A lysine projecting from one helix marked the middle of the site, with a glutamate and a tyrosine about a turn further along. It belonged to a hemerythrin-like domain-containing protein from Ignavibacteriota, the target of a 119-residue nanobody. All structures and outcomes described here were computed, and none was measured by experiment.

Target sequence: MQFLEWNDTYNIGVKEIDNQHRGLFDIISKLFTSRMVEPDGKYFFLTLNKFAEYAQVHFSTEERYMQEAQYPKFEEHQREHNLFIAQVLQYVREVQNKKPDIENKTLVFLKEWYLAHILGTDRDLEIFFKTKGFK

Starting nanobody: QVQLAETGGGLVQPGGARTLSCAASESISKILNVGWYRQAPGKPRELVAEIFSLGLTVYGDSLKGRFTISRDNAANTVNLQMNNLAPEDTALYYCNAEGIYGGLLKEYWGQGTQVTVSS

Predicted complex (target, then binder):
Amino acid sequence: MQFLEWNDTYNIGVKEIDNQHRGLFDIISKLFTSRMVEPDGKYFFLTLNKFAEYAQVHFSTEERYMQEAQYPKFEEHQREHNLFIAQVLQYVREVQNKKPDIENKTLVFLKEWYLAHILGTDRDLEIFFKTKGFK
Amino acid sequence: QVQLAETGGGLVQPGGARTLSCAASESISKILNVGWYRQAPGKPRELVAEIFSLGLTVYGDSLKGRFTISRDNAANTVNLQMNNLAPEDTALYYCNAEGIYGGLLKEYWGQGTQVTVSS
């Protein structure tokens, strides 16, 4: 299973957010290749924890921008962030406990989330932030 | 930019204990993870212990039970308590931190502190 290839059209035009979307992309890419690097699962577990930490910082950043801009869909967007974090923390626990097939399930979830949220829901932010002149 | 300063190194007798401290120039509560690594002469750098902002701790395989990593937000330090030290623990111990600056993930290293266990 492959993740994605980076494309500059993934950027939404706000530098701090774009940098973090690229950072999340890079960490997920490392998760997809982690079993070739260290097959005993320790590298995957550590990298997933780093991903979870970075995602929380990123969501706080996005929420700050949304609040500053008075984004009308803030609460719906924040709910997606909260649900995602809860699910990632559950995957962290299951990876730690070596649940069967959990690494593959985690990778599928992260890819689908990146497509749906970063490349989907965050496009509404791009449109809105452009009307507000955010860069 | 985060600057890291290690203290607590030095000479110790076998079986002894030592606490290393890593002080950060910025609030450690805003850093994603802080870790201790060590490098003995002629060997690759290896993970000793790592602590994440969410509280997860990870230890190197051969170090479990003798070393404890902890975060002190009031002192803005990450501490490594080392017990029952042996000559094989002799190494340069480095603090490492990862954080986000301008949206970019950045890694920072300290200068290292030498721990020498007499033979």

Residues were numbered sequentially along each chain, without an antibody numbering scheme. In the starting model, the nanobody's Glu98 formed a salt bridge with that central lysine, the target's Lys50. CDR1 lay against the target's Glu53, Tyr54 and Val57, CDR2 ran along the stretch from Lys42 to Gln56, and CDR3 reached across to Asn19.

The first design combined Asn33→Ser in CDR1, Leu56→Asp in CDR2 and Leu104→Asp in CDR3, and it ranked far better than the start. Ser33 hydrogen-bonded to the target's Lys50, which the asparagine had only grazed. Asp104 kept the leucine's contact with the target's Asn19 and added a hydrogen bond, as a carboxylate can with an amide. The pose shifted, and position 56 left the target's Phe45 and Asn49 for Leu46. No single mutation could be credited, and all three were carried forward.

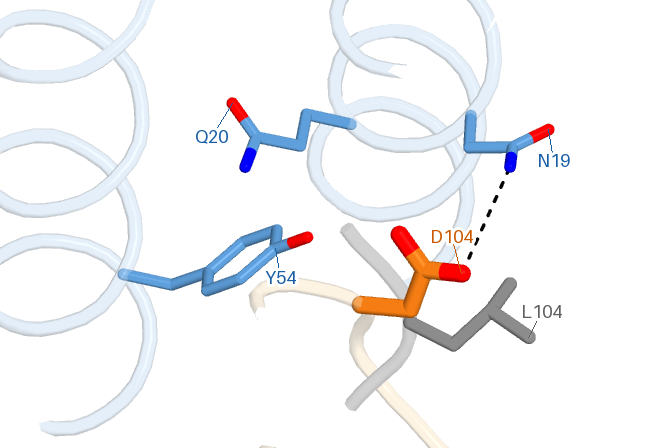
Leu104→Asp beside the target's Asn19, Gln20 and Tyr54, with the old side chain gray, the new one orange and target residues blue. Dashes in these pictures mark polar contacts in a single prediction; the text goes by what most predictions agree on, which may be fewer bonds.

Lys30→Tyr in CDR1, with Glu98→Asp and Ile100→Leu in CDR3, scored far below the best design so far. No reliable pose emerged. The nanobody's Lys30 had paired with the target's Glu53, its Glu98 with the target's Lys30 and Lys50, and its Ile100 had rested on Tyr54. Aspartate keeps the charge of glutamate but is one carbon shorter, and may have been unable to span both lysines.

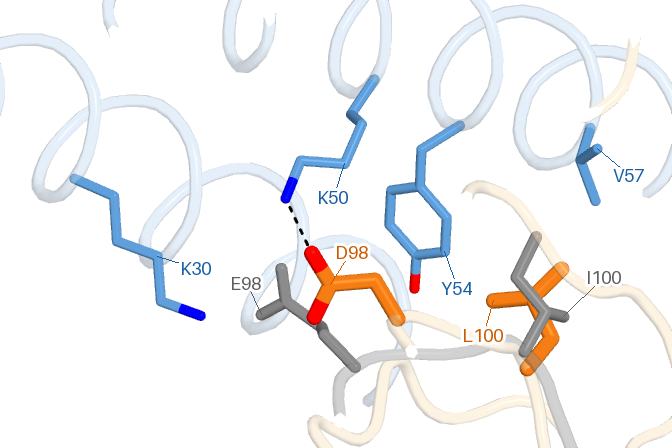
Glu98→Asp and Ile100→Leu with the target's Lys30, Lys50, Tyr54 and Val57.

Ser33→Asp, together with Phe52→Ile and Val58→His in CDR2, was predicted to be very harmful. The binder could not be placed with confidence. Phe52 had covered the target's Tyr43, Leu46 and Lys50, and Val58 had nestled against Glu38, Lys42 and Tyr43. Losing a broad ring and adding a polar one plausibly spoiled this packing, whatever Asp33 might have offered the target's Lys50.

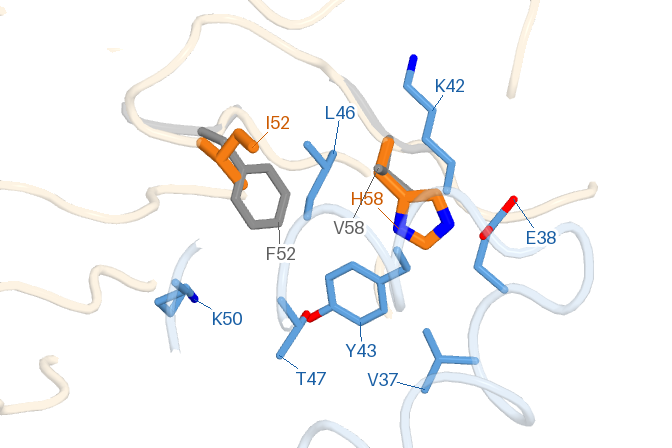
Val58→His and Phe52→Ile, laid onto the earlier pose, near the target's Glu38, Lys42, Tyr43, Leu46 and Lys50.

Asp104→His and Leu105→Trp, both in CDR3, gave a far poorer predicted binder. His104 lost the hydrogen bond to the target's Asn19 and merely brushed Arg22 and Asp26. Leu105 had lain against the target's Gly23, Ile27 and Tyr54, with a backbone hydrogen bond to the tyrosine. The tryptophan instead met Ile27, Lys30 and Lys50, and its backbone bonded to Asp26, suggesting that the loop had been displaced.

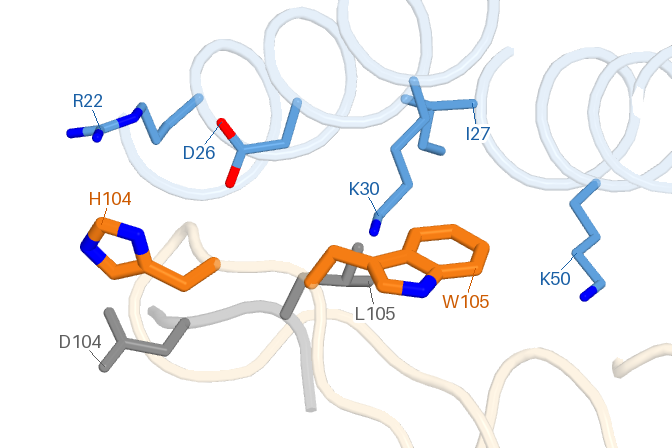
Leu105→Trp and Asp104→His, with the old binder laid onto the new pose, near the target's Arg22, Asp26, Ile27, Lys30 and Lys50.

A design carrying Phe52→Val, Thr57→Gln and Val58→Tyr in CDR2 ranked far worse and yielded no dependable structure of the complex. Thr57 had bonded to the target's Lys42 through its backbone, which glutamine could in principle also do. Suspicion therefore fell more on the small residue at 52 and the large one at 58, both facing the target's Tyr43.

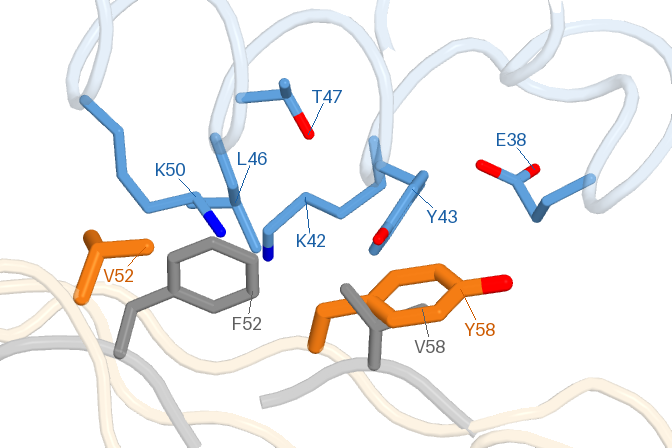
Val58→Tyr and Phe52→Val with the target's Glu38, Lys42, Tyr43, Leu46 and Lys50.

Leu32→Met in CDR1 and Leu54→Ser in CDR2 were together predicted to improve binding. Methionine lay against the target's Lys50 and Glu53 just as leucine had, and neither residue at binder position 54 made a lasting contact, so the contacts did not explain the gain. A more flexible chain at 32, or one less exposed hydrophobic group at 54, may have helped. This became the best design so far.

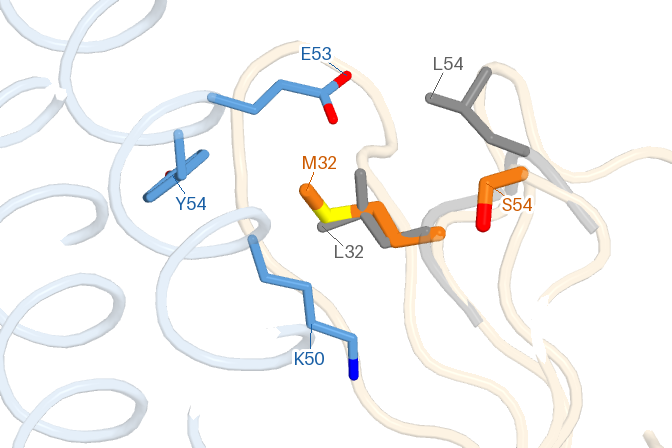
Leu32→Met and Leu54→Ser with the target's Lys50, Glu53 and Tyr54.

Lys30→Ser in CDR1, with Tyr101→Arg and Glu107→Asn in CDR3, scored above that design. The nanobody gave up the salt bridges from its Lys30 to the target's Glu53 and from its Glu107 to the target's Lys30, while position 101 stayed clear of the target. Elsewhere, framework Asp61 gained a backbone-to-backbone hydrogen bond with the target's Val37, Glu98 packed against Lys50, and Ile100 reached Glu53. Closer seating apparently outweighed the lost ion pairs, and the three mutations were kept.

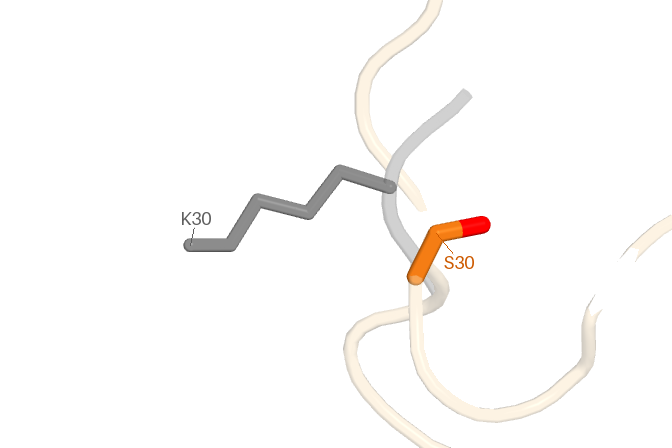
Lys30→Ser, with the old binder laid onto the new pose and no target residue near enough to be drawn.

Ser54→Asn and Val58→Leu in CDR2 ranked worse than the best design so far. Position 54 lost only a faint touch on the target's Leu46, and Leu58 met the same Glu38, Lys42 and Tyr43 as valine had. However, the nanobody's Leu47 and Phe52 both parted from the target's Tyr43, and its Asp56 from Lys42. The longer side chain at 58 may have held its neighbours off the surface.

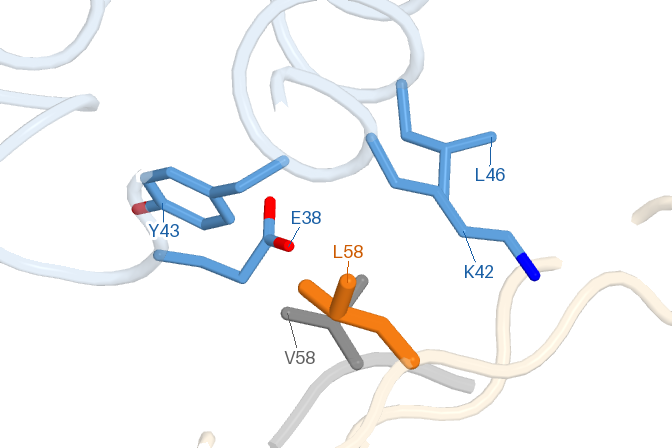
Val58→Leu with the target's Glu38, Lys42, Tyr43 and Leu46.

Ile100→Leu, Gly102→Arg and Gly103→Phe in CDR3 were predicted to impair binding severely. Leu100 lost the isoleucine's hold on the target's Glu53, Tyr54 and Val57, and Arg102 found no partner. Gly103 had made backbone hydrogen bonds to the target's Gln20 and Tyr54, whereas phenylalanine only skimmed Glu16. Asp104 also came away from Asn19. Glycine permits close approach and unusual backbone angles, which this loop probably needed.

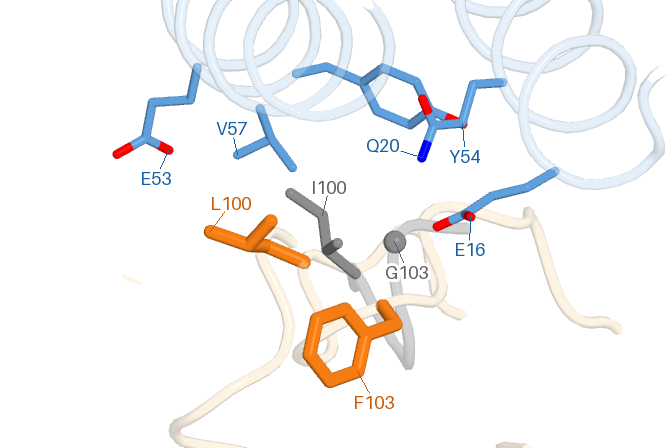
Gly103→Phe and Ile100→Leu with the target's Glu16, Gln20, Glu53, Tyr54 and Val57.

The combination of Ile31→Phe in CDR1 with Glu98→Arg and Arg101→Ile in CDR3 scored far below the best design so far, and its placement was uncertain. Of the residues replaced, only Glu98 had been in steady contact with the target. Arginine would put a positive charge between the target's Lys30 and Lys50, making repulsion the likeliest explanation.

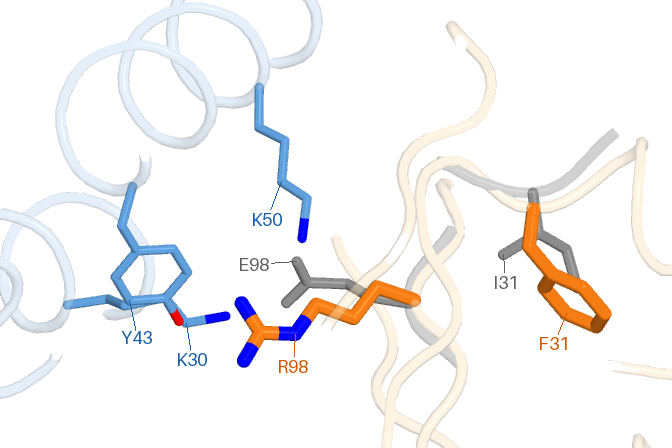
Glu98→Arg and Ile31→Phe, laid onto the earlier pose, near the target's Lys30, Tyr43 and Lys50.

Met32→Leu, Ser33→Asn and Asp104→Leu restored three starting residues and made a much poorer predicted binder. Leu32 kept the target's Lys50 but lost Glu53, while Asn33 still hydrogen-bonded to the lysine. Leu104 could not replace the hydrogen bond to the target's Asn19 and sat only loosely near it. The nanobody's Glu50 also lost its salt bridge with the target's Lys50, so the damage seemed to extend across the interface.

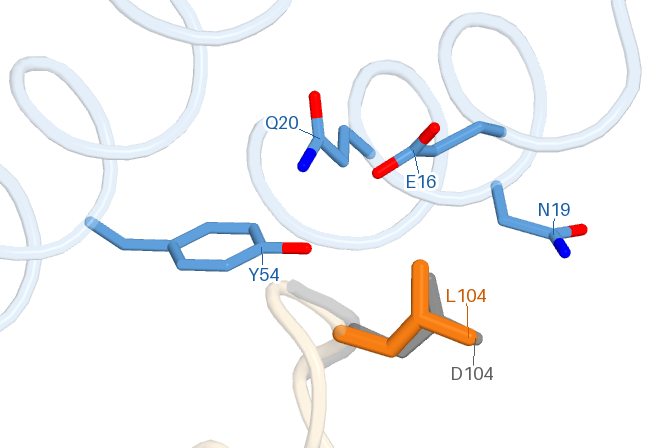
Asp104→Leu with the target's Glu16, Asn19, Gln20 and Tyr54.

Asp56→Lys and Val58→Glu in CDR2, with Leu105→Trp in CDR3, ranked far worse. Lys56 left the target's Lys42 and Leu46, perhaps repelled by the lysine. Glu58 formed a salt bridge with that Lys42, but the pose shifted and positions 47, 52 and 58 all lost the target's Tyr43. Trp105 kept the backbone bond to the target's Tyr54 but no longer touched Gly23. The new ion pair evidently did not repay the lost packing.

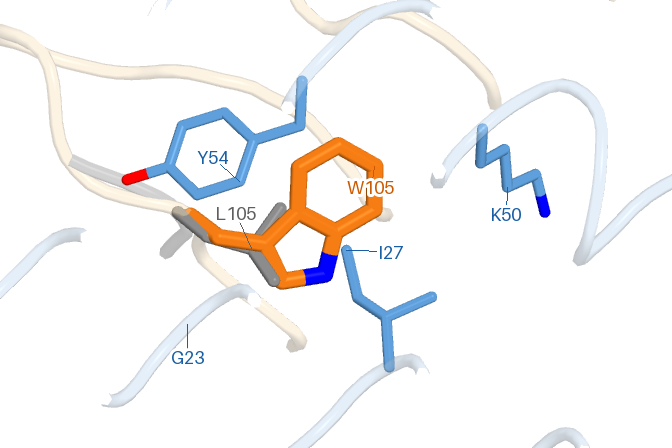
Leu105→Trp with the target's Gly23, Ile27, Lys50 and Tyr54.

Met32→Phe, Phe52→Pro and Gly103→Leu, one in each CDR, were predicted to be highly harmful. No convincing complex was obtained. Proline removed the ring that had covered the target's Tyr43 and Leu46, leucine added bulk where the backbone had bonded to Gln20 and Tyr54, and phenylalanine stiffened the side chain beside Lys50 and Glu53. Any of these could have been responsible.

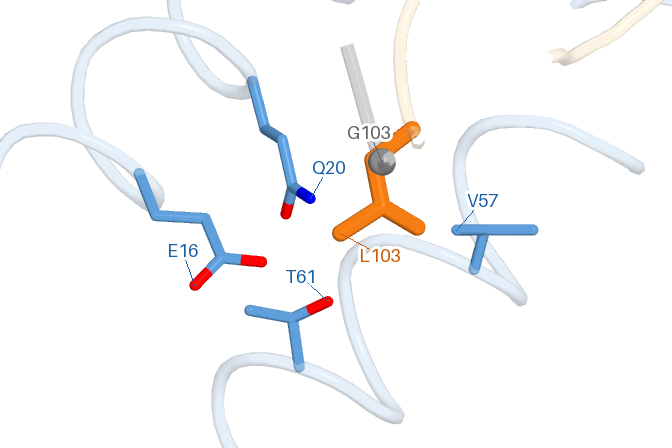
Gly103→Leu with the target's Glu16, Gln20, Val57 and Thr61.

With Ile28→Val in CDR1 and Glu98→Phe and Arg101→Ile in CDR3, the design scored far below the best so far and had no trustworthy pose. Positions 28 and 101 had made no stable contact, while phenylalanine at 98 could pair with neither Lys30 nor Lys50 of the target. This again pointed to the glutamate, although Arg101→Ile had also accompanied Glu98→Arg and could not be excluded.

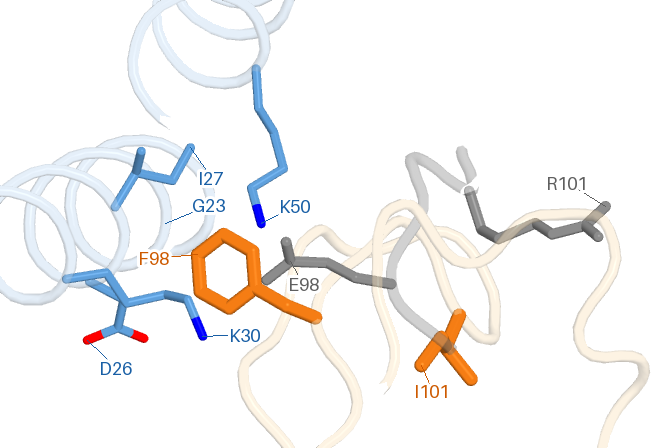
Glu98→Phe and Arg101→Ile with the target's Asp26, Ile27, Lys30 and Lys50.

Ser33→Phe, Asp104→Leu and Leu105→Met were predicted to impair binding greatly. Phe33 exchanged the hydrogen bond to the target's Lys50 for packing on Ile27, Lys30, Thr47 and Lys50, and the nanobody's Glu50 lost its salt bridge to that lysine. Leu104 touched the target's Glu16 and Asn19 without a hydrogen bond. Because Met105 reproduced the leucine's contacts, the lost polar interactions were the more probable cause.

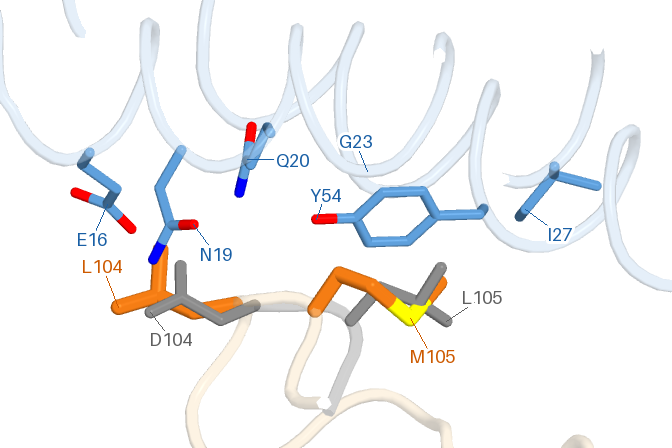
Leu105→Met and Asp104→Leu with the target's Glu16, Asn19, Gly23, Ile27 and Tyr54.

Gly103→Asn and Leu105→Val in CDR3 ranked far worse. Both residues kept their backbone hydrogen bonds, but the shorter valine no longer reached the target's Ile27. Ile100 came off the target's Glu53 and Val57, and Asp104 lost its bond to Asn19. An intact backbone register thus appeared insufficient when the surrounding side chains loosened.

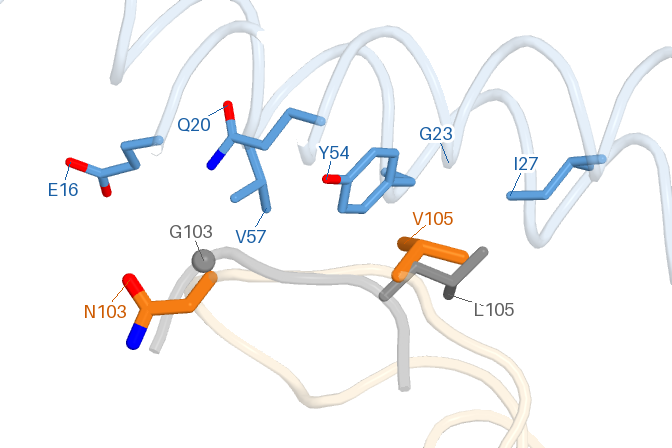
Leu105→Val and Gly103→Asn with the target's Gln20, Gly23, Ile27, Tyr54 and Val57.

Glu50→Trp in CDR2 and Gly103→Asp in CDR3 produced a far poorer predicted binder, whose position on the target was unresolved. Tryptophan removed the salt bridge to the target's Lys50 and added considerable bulk. Aspartate placed a side chain where glycine had bonded to the target's Gln20 and Tyr54, and its charge may also have been unwelcome near Glu16.

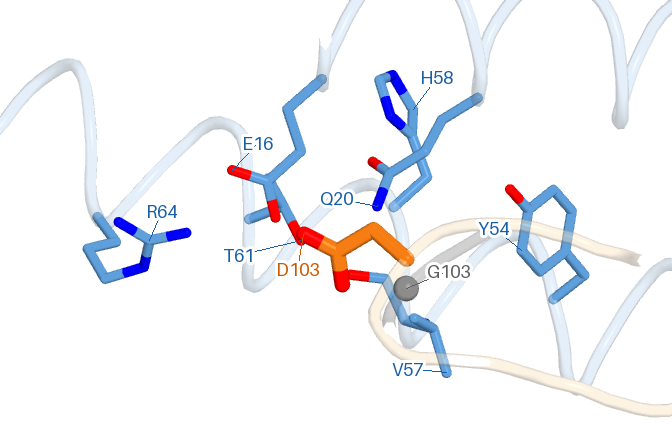
Gly103→Asp, laid onto the earlier pose, near the target's Glu16, Gln20, Tyr54 and Arg64.

Met32→His, Glu98→Gln and Leu105→Ile scored far below the best design so far. His32 kept the target's Lys50 but not Glu53. Gln98 still reached the target's Lys30 and Lys50, though with neutral hydrogen bonds in place of salt bridges. Ile105 moved from the target's Gly23 and Ile27 towards Gln20, Val57 and His58, losing its backbone bond to Tyr54, and Gly103 lost its bond to Gln20. Both charge and branching probably mattered.

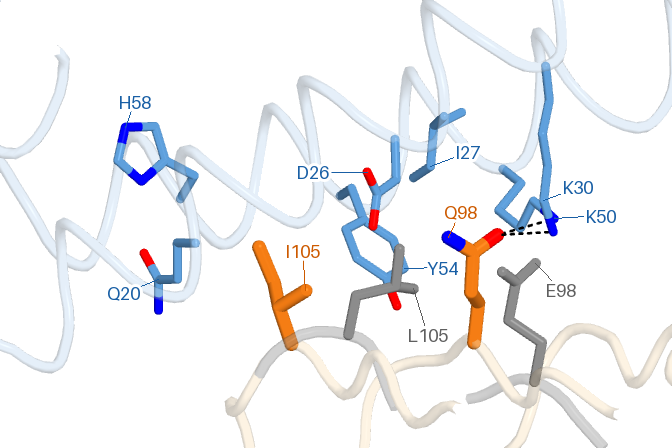
Leu105→Ile and Glu98→Gln with the target's Gln20, Ile27, Lys30, Lys50, Tyr54 and His58.

The best design overall was the seventh, which ranked far better than the start and had a confidently predicted interface. It carried Lys30→Ser, Leu32→Met, Asn33→Ser, Leu54→Ser, Leu56→Asp, Tyr101→Arg, Leu104→Asp and Glu107→Asn.

Final sequence: QVQLAETGGGLVQPGGARTLSCAASESISSIMSVGWYRQAPGKPRELVAEIFSSGDTVYGDSLKGRFTISRDNAANTVNLQMNNLAPEDTALYYCNAEGIRGGDLKNYWGQGTQVTVSS

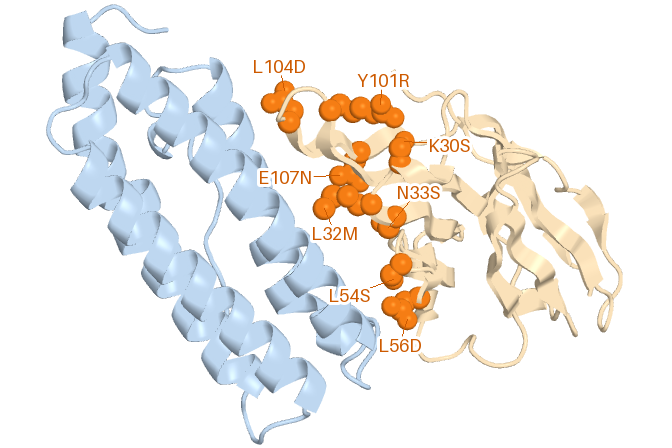
The whole final complex, with the target pale blue, the binder pale orange and side chains that differ from the start as orange spheres.

Since mutations were always made in groups, the preferences of single positions remained inferences. Around the target's Lys50, the predictions favored acidic and small polar partners: a full-length glutamate at binder position 98, shared with the target's Lys30, another glutamate at 50, and serine at 33, with methionine at 32 lying across Lys50 and Glu53. Around the target's Lys42, Tyr43 and Leu46, they favored phenylalanine at 52, a compact valine at 58 and aspartate at 56, supported by framework Leu47 and the backbones of Thr57 and Asp61. Around the target's Tyr54, they favored isoleucine at 100, glycine at 103 and leucine at 105, with aspartate at 104 hydrogen-bonding to Asn19.

The changes to avoid, on the same predictions, were shortening, neutralising or reversing the charge at 98, removing the ring at 52, enlarging 58, adding a side chain at 103, giving up the carboxylate at 104, and placing bulky or β-branched residues at 105. The salt bridges from binder positions 30 and 107 appeared dispensable, and a new one at 58 did not rescue a design that had lost its packing on the target's Tyr43.